User: The target is a pentapeptide repeat-containing protein from Oscillatoriales.

Target sequence: MANQKSLDKLQKLIQGTKNQAINDADETTNQKLTNNFAGVNLEYADLSLSDLDDINLSDAILRSAYLLCANLKRTNFSNSDLSHANLSGAIMWFANFSKVNFQGADLRGASFRGANLQGANLEGANLWRSEITNSKLIETNLTNANLTRANLRNSNLTNANFSYAELNDANLNEANLKGTNFSHANLTDVSL

Starting nanobody, numbered sequentially: QVQLQESGGGLVQAGGSLRLSCAASGQTSSINVMGWFRQAPGKEREFVALIKLSNGNTYYADSVQGRFTISRDNAETTVYLQMNSLKPEDTAVYYCAAKNPRLGGYFDDFAYWGQGTQVTVSS

This is the structural model for those sequences.
């Protein structure tokens, strides 16, 4: 499952940033320590097409990182900073993005199928043609986001904020819209 | 200043195989992602496969997953597309493309493109 080449690469990148929280972690726990990168600084890192599935990147700094087409299935990004990162085409099925900062991120064509985005900040993010099916977007900030042609089918959007968002041609079929804010959103041709 | 030259296209019967090559020349140190796109007549160009030159990691369109394999030869800065179990729906002009992922843009926005090579799959 985990691609050892990608894990070795990530460890090399971490060593280059001088933040060694993982290097100082308890080394008595074999496989878990090699998959635990909580709190690491990967700002501007080139992780494009990397296999990063099943790892822990909670509380990490990934500002402006390049994650183009990365495999992020079941990756834990809770509380991490991915502002202005490029995740276009990334596969993030069942990943944990609770309270993540995605402000201004490029998420075009990315897939969040089954992901947890509860409380995440996606203000101004570009989600054009993204797949966000069966996802939790409870209390998520999507103000000014571009969701043109996005697929949000069967997602929980309870109390999400889509004010000023572009939702042209988006699919909201079977979504839970309780308390969802669409003030000033463009809802042209939305599927319900 | 990167030039891409495709080869290996042609006519093949359904169920057959074909291998495309794309050699990069020029300032190849400025690229780290290469891949293949295709365009059938009257259709939009579509993504096929990508490979990262530095580590060999790959990314495939759903329509080709399991049938096509992208690979690399970094000594020659060359990528290959092995296309197995070909279907008439795979008929298209295949384009090689290259980019530096650090320059941003959508995964489909590539800076360098080859001239294309025709693949025709007969029924």
């Amino acid at each position: 499952m985990a691609n050892q080449k990608s894990l070795d690469k990530l460890q090399k990148l971490i060593q280059g940033t001088k933040n060694q929280a993982i290097n100082d972690a308890d080394e008595t726990t074999n496989q878990k320590l090699t998959n635990n990168f909580a709190g690491v600084n990967l700002e501007y890192a080139d992780l494009s097409l990397s296999d990063l599935d099943d790892i822990n990147l909670s509380d990490a700094i990934l500002r402006s990182a390049y994650l183009l087409c990365a495999n992020l299935k079941r990756t834990n990004f809770s509380n991490s900073d991915l502002s202005h990162a490029n995740l276009s085409g990334a596969i993030m099925w069942f990943a944990n993005f609770s309270k993540v900062n995605f402000q201004g991120a490029d998420l075009r064509g990315a897939s969040f199928r089954g992901a947890n985005l509860q409380g995440a900040n996606l203000e101004g993010a570009n989600l054009w043609r993204s797949e966000i099916t069966n996802s939790k977007l409870i209390e998520t900030n999507l103000t000014n986001a571009n969701l043109t042609r996005a697929n949000l089918r069967n997602s929980n959007l309870t109390n999400a904020n889509f004010s000023y968002a572009e939702l042209n041609d988006a699919n909201l079929n079977e979504a839970n819209l309780k308390g969802t804010n669409f003030s000033h959103a463009n809802l042209t041709d939305v599927s319900l | 200043q990167v030039q891409l030259q495709e080869s290996g296209g042609g006519l093949v019967q359904a169920g057959g195989s074909l291998r495309l090559s794309c050699a990069a020349s020029g300032q190849t140190s400025s690229i780290n992602v290469m891949g293949w796109f295709r365009q059938a007549p009257g259709k939009e160009r579509e993504f096929v496969a990508l490979i990262k030159l530095s580590n060999g990691n790959t990314y495939y369109a759903d329509s080709v997953q399991g049938r096509f394999t992208i690979s690399r030869d970094n000594a020659e800065t060359t990528v290959y597309l092995q296309m197995n179990s070909l279907k008439p729906e795979d008929t298209a002009v295949y384009y090689c493309a290259a980019k530096n992922p650090r320059l941003g843009g959508y995964f489909d926005d590539f800076a360098y493109w080859g001239q294309g090579t025709q693949v025709t799959v007969s029924s």

All structures and binding outcomes here are computed predictions, not measurements.

Does the D108E variant bind less well than the template, meaning the best design so far?

Advisor: No, it is predicted to bind far better and becomes the template. Neither Asp108 nor Glu108, in the binder's CDR3, contacts the target steadily. Binder Lys52 gains a hydrogen bond to target Ser48, so the longer acidic side chain may act indirectly.

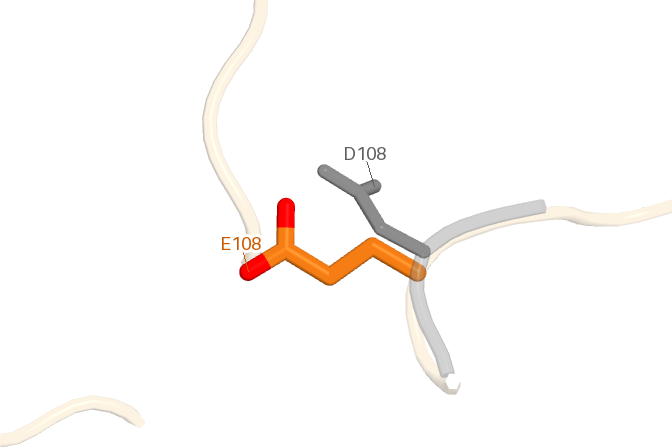
D108E, with the old side chain gray and the new orange; target residues, blue in close-ups, are too distant to appear. The close-ups each come from a single predicted structure, whose polar contacts are dashed; a bond that most other predictions lack is treated as absent in the text.

User: Suppose P101R is introduced. What happens to binding?

Advisor: It probably weakens greatly. Pro101 in CDR3 rests against target Ser48, and with arginine no reliable binding pose emerges. Proline's compact, rigid ring may help shape the loop.

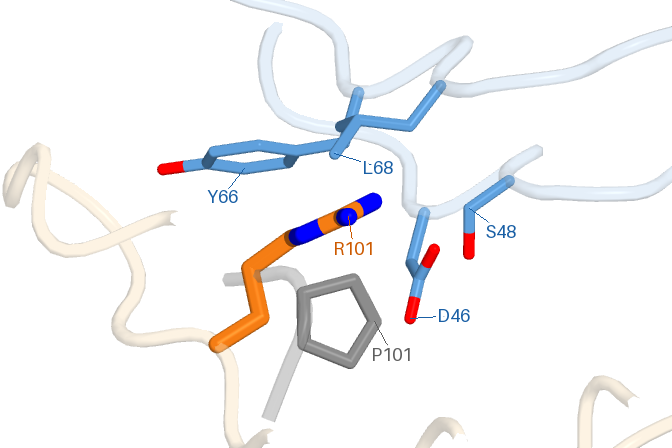
P101R overlaid on the earlier pose, near target Asp46, Ser48, Tyr66 and Leu68.

User: Does F107L reduce affinity?

Advisor: Yes, predicted affinity drops sharply. Phe107 in CDR3 lies against target Cys69, Ser88 and Gly89, and its backbone hydrogen-bonds to Ser88. The leucine variant has no convincing pose, suggesting that this patch needs a broad, flat ring.

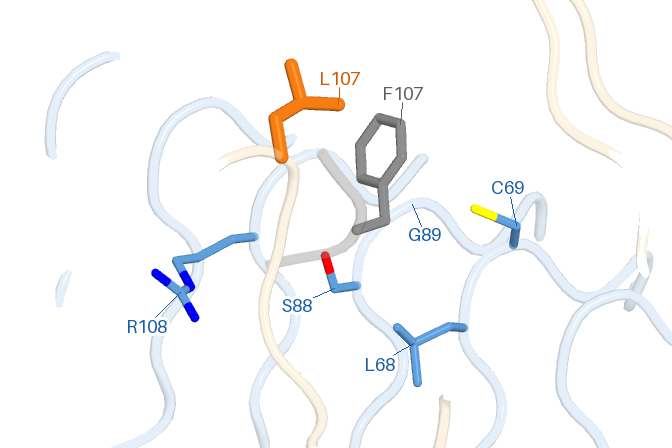
F107L overlaid on the earlier pose, near target Leu68, Cys69, Ser88, Gly89 and Arg108.

User: Does the G105R variant bind less well than the template?

Advisor: Yes, much less well in the model. Arg105 in CDR3 keeps glycine's backbone hydrogen bond to target Asn86 and adds one to Ser88, but the binder shifts and its Lys52 loses the bond to target Ser48's side chain. A bulky residue seems hard to accommodate here.

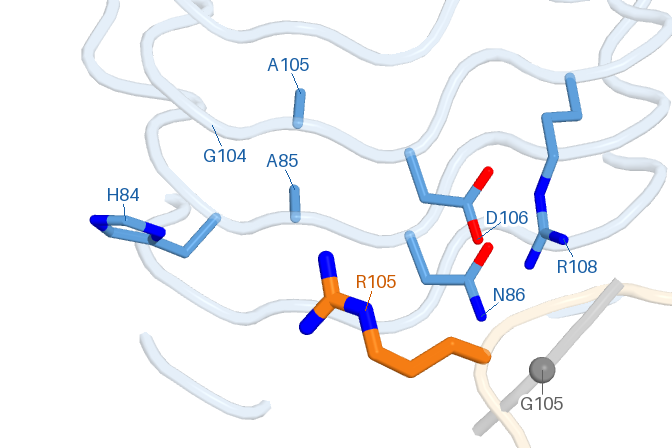
G105R near target His84, Asn86, Asp106 and Arg108.

User: What if P101G is introduced?

Advisor: Binding is expected to weaken greatly. The proline that touches target Ser48 is gone, and again there is no reliable pose. Since both large arginine and tiny glycine fare badly, proline's shape or rigidity probably matters more than size alone.

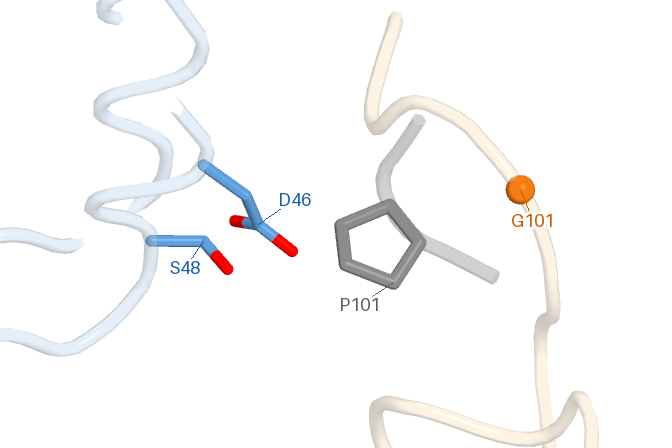
P101G overlaid on the earlier pose, near target Asp46 and Ser48.

User: Does N55G reduce affinity?

Advisor: No, predicted affinity is about the same, and the template stays. Asn55 in CDR2 only grazes target Leu49 and Ser50, and glycine makes no lasting contact. Binder Asn32 gains a hydrogen bond to target Asp46, while binder Lys52 loses one to Ser48.

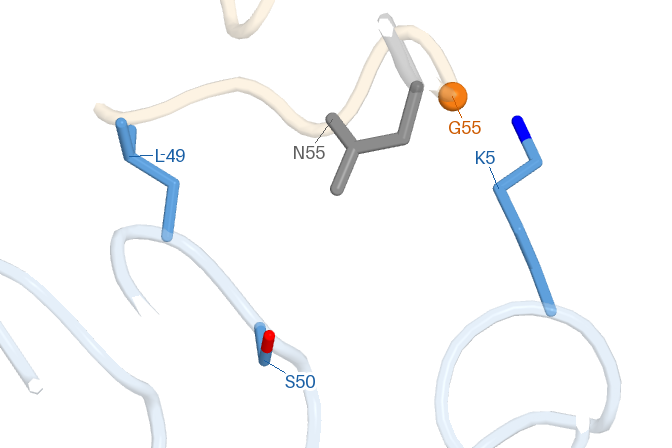
N55G near target Lys5, Leu49 and Ser50.

User: Does the V33I variant bind less well than the template?

Advisor: No, it is predicted to bind better and is carried forward. Both side chains at this CDR1 position touch target Leu49, but isoleucine's extra carbon may give a snugger hydrophobic fit. Binder Tyr106 and Phe107 also gain packing against target Ser88 and Leu68, respectively.

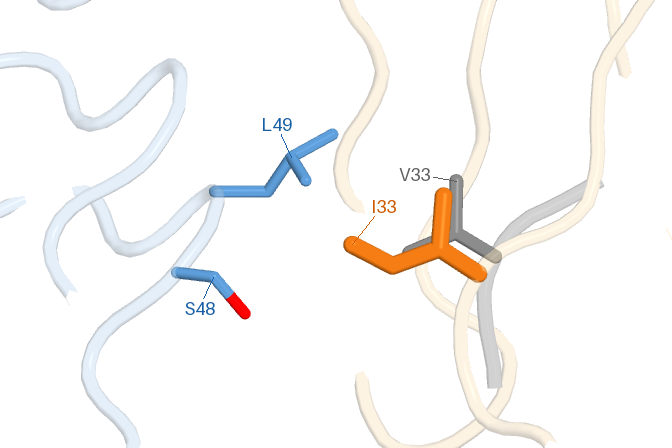
V33I beside target Ser48 and Leu49.

User: Suppose A111P is added. What happens?

Advisor: Binding likely improves, and this variant becomes the template. Neither residue at this CDR3 position touches the target steadily, so contacts don't explain the gain. Proline might stiffen the loop in a useful shape.

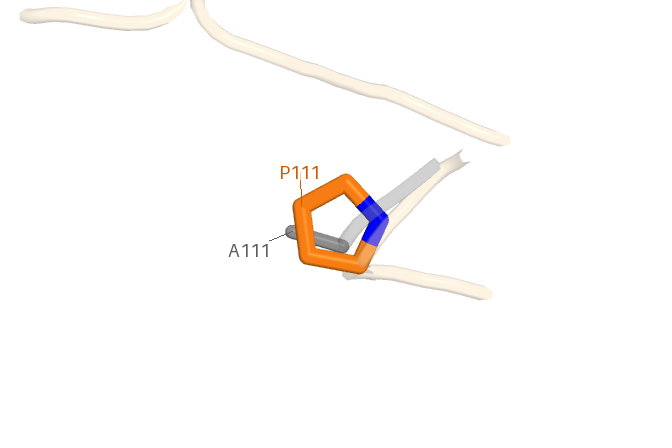
A111P, with no target residue close enough to draw.

User: Does going back with I33V reduce affinity?

Advisor: Yes, the model has it falling, so Ile33 stays. Valine still meets target Leu49, and binder Gly105 gains a backbone hydrogen bond to target Ser88. Even so, isoleucine is favored with or without Pro111, which supports the idea of a snugger fit.

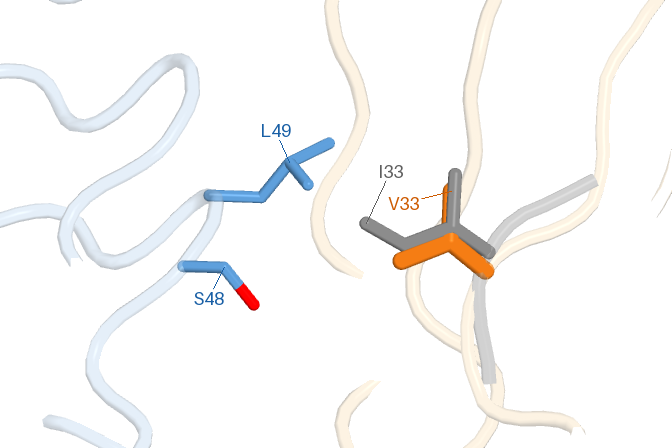
I33V beside target Ser48 and Leu49.

User: Does the R102H variant bind less well than the template?

Advisor: Yes, it is predicted to bind less well. Arg102 in CDR3 lies against target Tyr66, bonds to it through its own backbone, and hydrogen-bonds to the backbone of target Tyr44. Histidine touches Asp46 and Tyr66 but makes neither bond, and binder Lys52 loses packing on target Ser48. A short ring may fit here less well than a long, flexible cation.

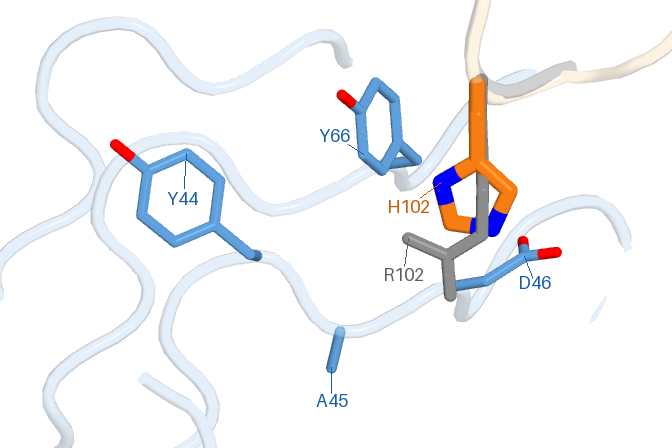
R102H near target Tyr44, Ala45, Asp46 and Tyr66.

User: What happens if Y106T is introduced?

Advisor: Binding probably weakens. Tyr106 in CDR3 contacts target Ser88, Arg108 and Trp128, and aromatic rings pair well with arginine and tryptophan. The smaller threonine keeps Ser88 and Arg108 but no longer reaches Trp128. Binder Tyr59 also loses packing on target Gly89.

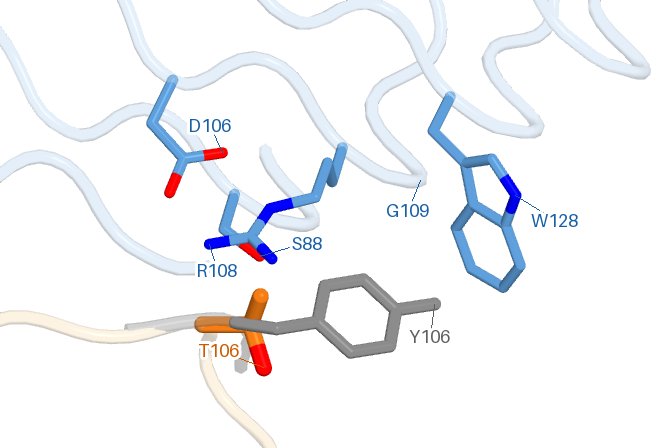
Y106T near target Ser88, Arg108 and Trp128.

User: Does N57H reduce affinity?

Advisor: Yes, predicted affinity falls. Asn57 in CDR2 touches target Leu49 and hydrogen-bonds to its backbone. Histidine keeps these contacts, adds bonds to the backbone of target Ile14 and Gly16, and leans on Ile14. Binder Tyr59 gains packing on target Leu49 but loses it on Gly89, and binder Lys52 loses it on Ser48. The larger ring may gain its contacts at its neighbors' expense.

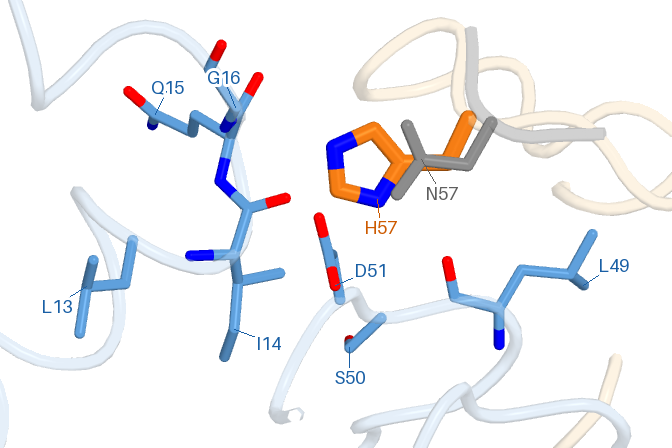
N57H near target Ile14, Gly16 and Leu49.

User: Does the Y106L variant bind less well than the template?

Advisor: Yes, far less well by prediction. Without tyrosine's ring against target Ser88, Arg108 and Trp128, the variant finds no dependable pose. Hydrophobic bulk alone seems insufficient, though the contacts don't explain why leucine fares worse than threonine.

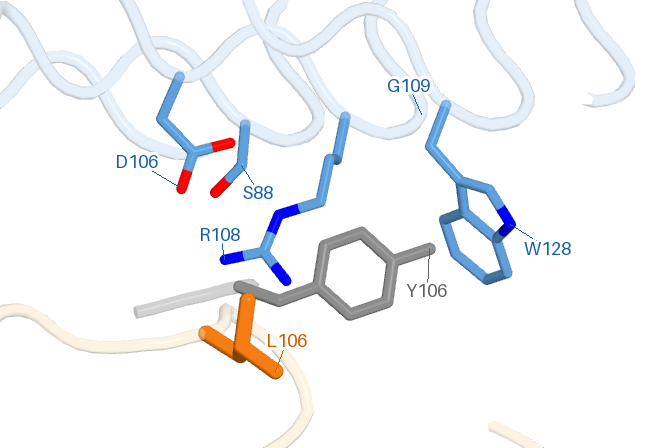
Y106L overlaid on the earlier pose, near target Ser88, Arg108 and Trp128.

User: Suppose K99L is introduced. What happens?

Advisor: Binding likely weakens greatly. Lys99 in CDR3 only brushes target Leu68, and leucine makes no steady contact. Binder framework residue Glu44 gains salt bridges to target Arg129 and Arg149, and binder Tyr59 gains packing on target Leu49. However, Tyr59 loses packing on target Gly89, as binder Lys52 does on Ser48. Lys99 may support the loop arrangement that seats the binder.

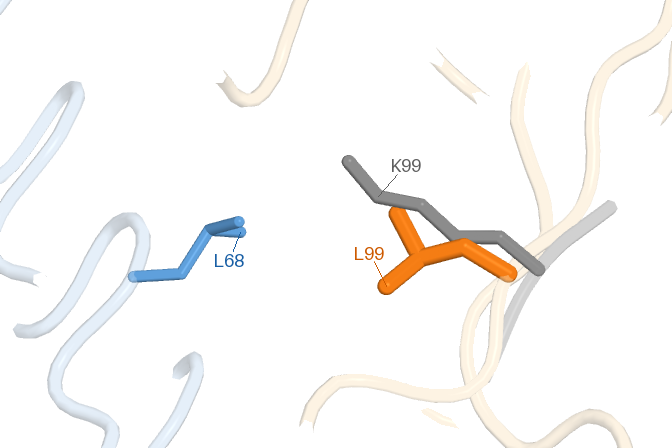
K99L beside target Leu68.

User: Does N55G reduce affinity in the current template?

Advisor: No, the prediction is again about level, so Asn55 stays. Its faint contact with target Leu49 and Ser50 disappears, while binder Asn57 gains a hydrogen bond to target Asp51. This side chain appears to contribute little.

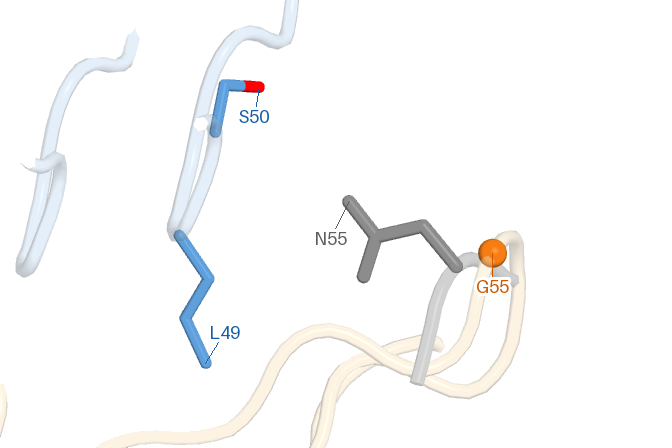
N55G near target Leu49 and Ser50.

User: Does the R102K variant bind less well than the template?

Advisor: No, it is predicted to bind about as well, and the template keeps arginine. Lysine loses the bond to target Tyr44 but touches Asp46 and retains both the packing and the backbone bond with Tyr66. Set beside histidine, this suggests that the Tyr44 bond is dispensable, while the Tyr66 bond or a long, positive side chain matters.

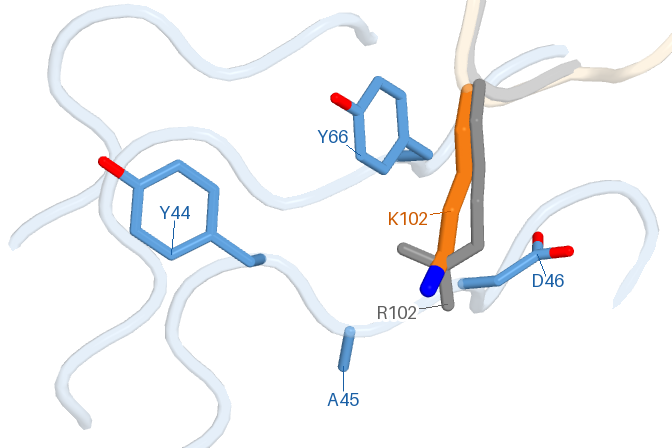
R102K near target Tyr44, Ala45, Asp46 and Tyr66.

User: Which design is best overall, and what does this target want?

Advisor: The best is V33I/D108E/A111P, predicted to bind far better than the start, with a confidently modelled interface.

Final sequence: QVQLQESGGGLVQAGGSLRLSCAASGQTSSINIMGWFRQAPGKEREFVALIKLSNGNTYYADSVQGRFTISRDNAETTVYLQMNSLKPEDTAVYYCAAKNPRLGGYFEDFPYWGQGTQVTVSS

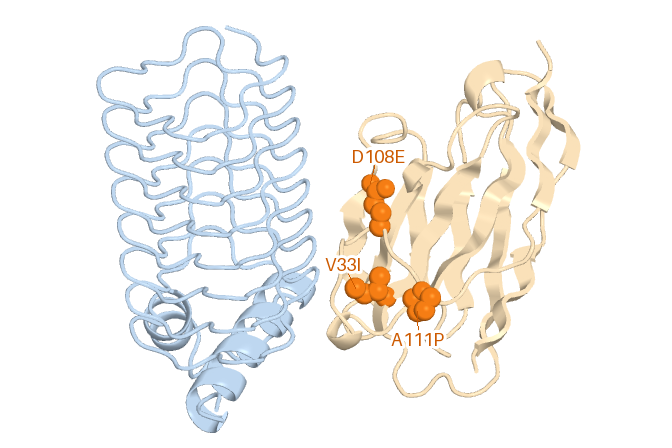
The final complex, with the target pale blue, the binder pale orange and the changed side chains as orange spheres.

The predictions favor aromatic rings in CDR3: Tyr106 against target Ser88, Arg108 and Trp128, and Phe107 over target Leu68, Cys69, Ser88 and Gly89. That loop also does best with Gly105 bonding to target Asn86, and with arginine or lysine at 102 against target Tyr66.

Around target Leu49, the models prefer hydrophobic Ile33 and small, polar Asn57 in the binder. Binder Lys52 forms a salt bridge with target Asp46 and bonds to Ser48, while binder Tyr59 covers target Cys69, Gly89 and Ile91, though neither is tested by replacement.

Binder Lys99, Pro101, Glu108 and Pro111 are favored despite little or no direct contact, perhaps because they shape CDR3, whereas position 55 tolerates glycine. The predictions argue against trading the aromatic rings for smaller side chains, replacing Lys99 or Pro101, or adding bulk at 57 or 105, even when new contacts appear.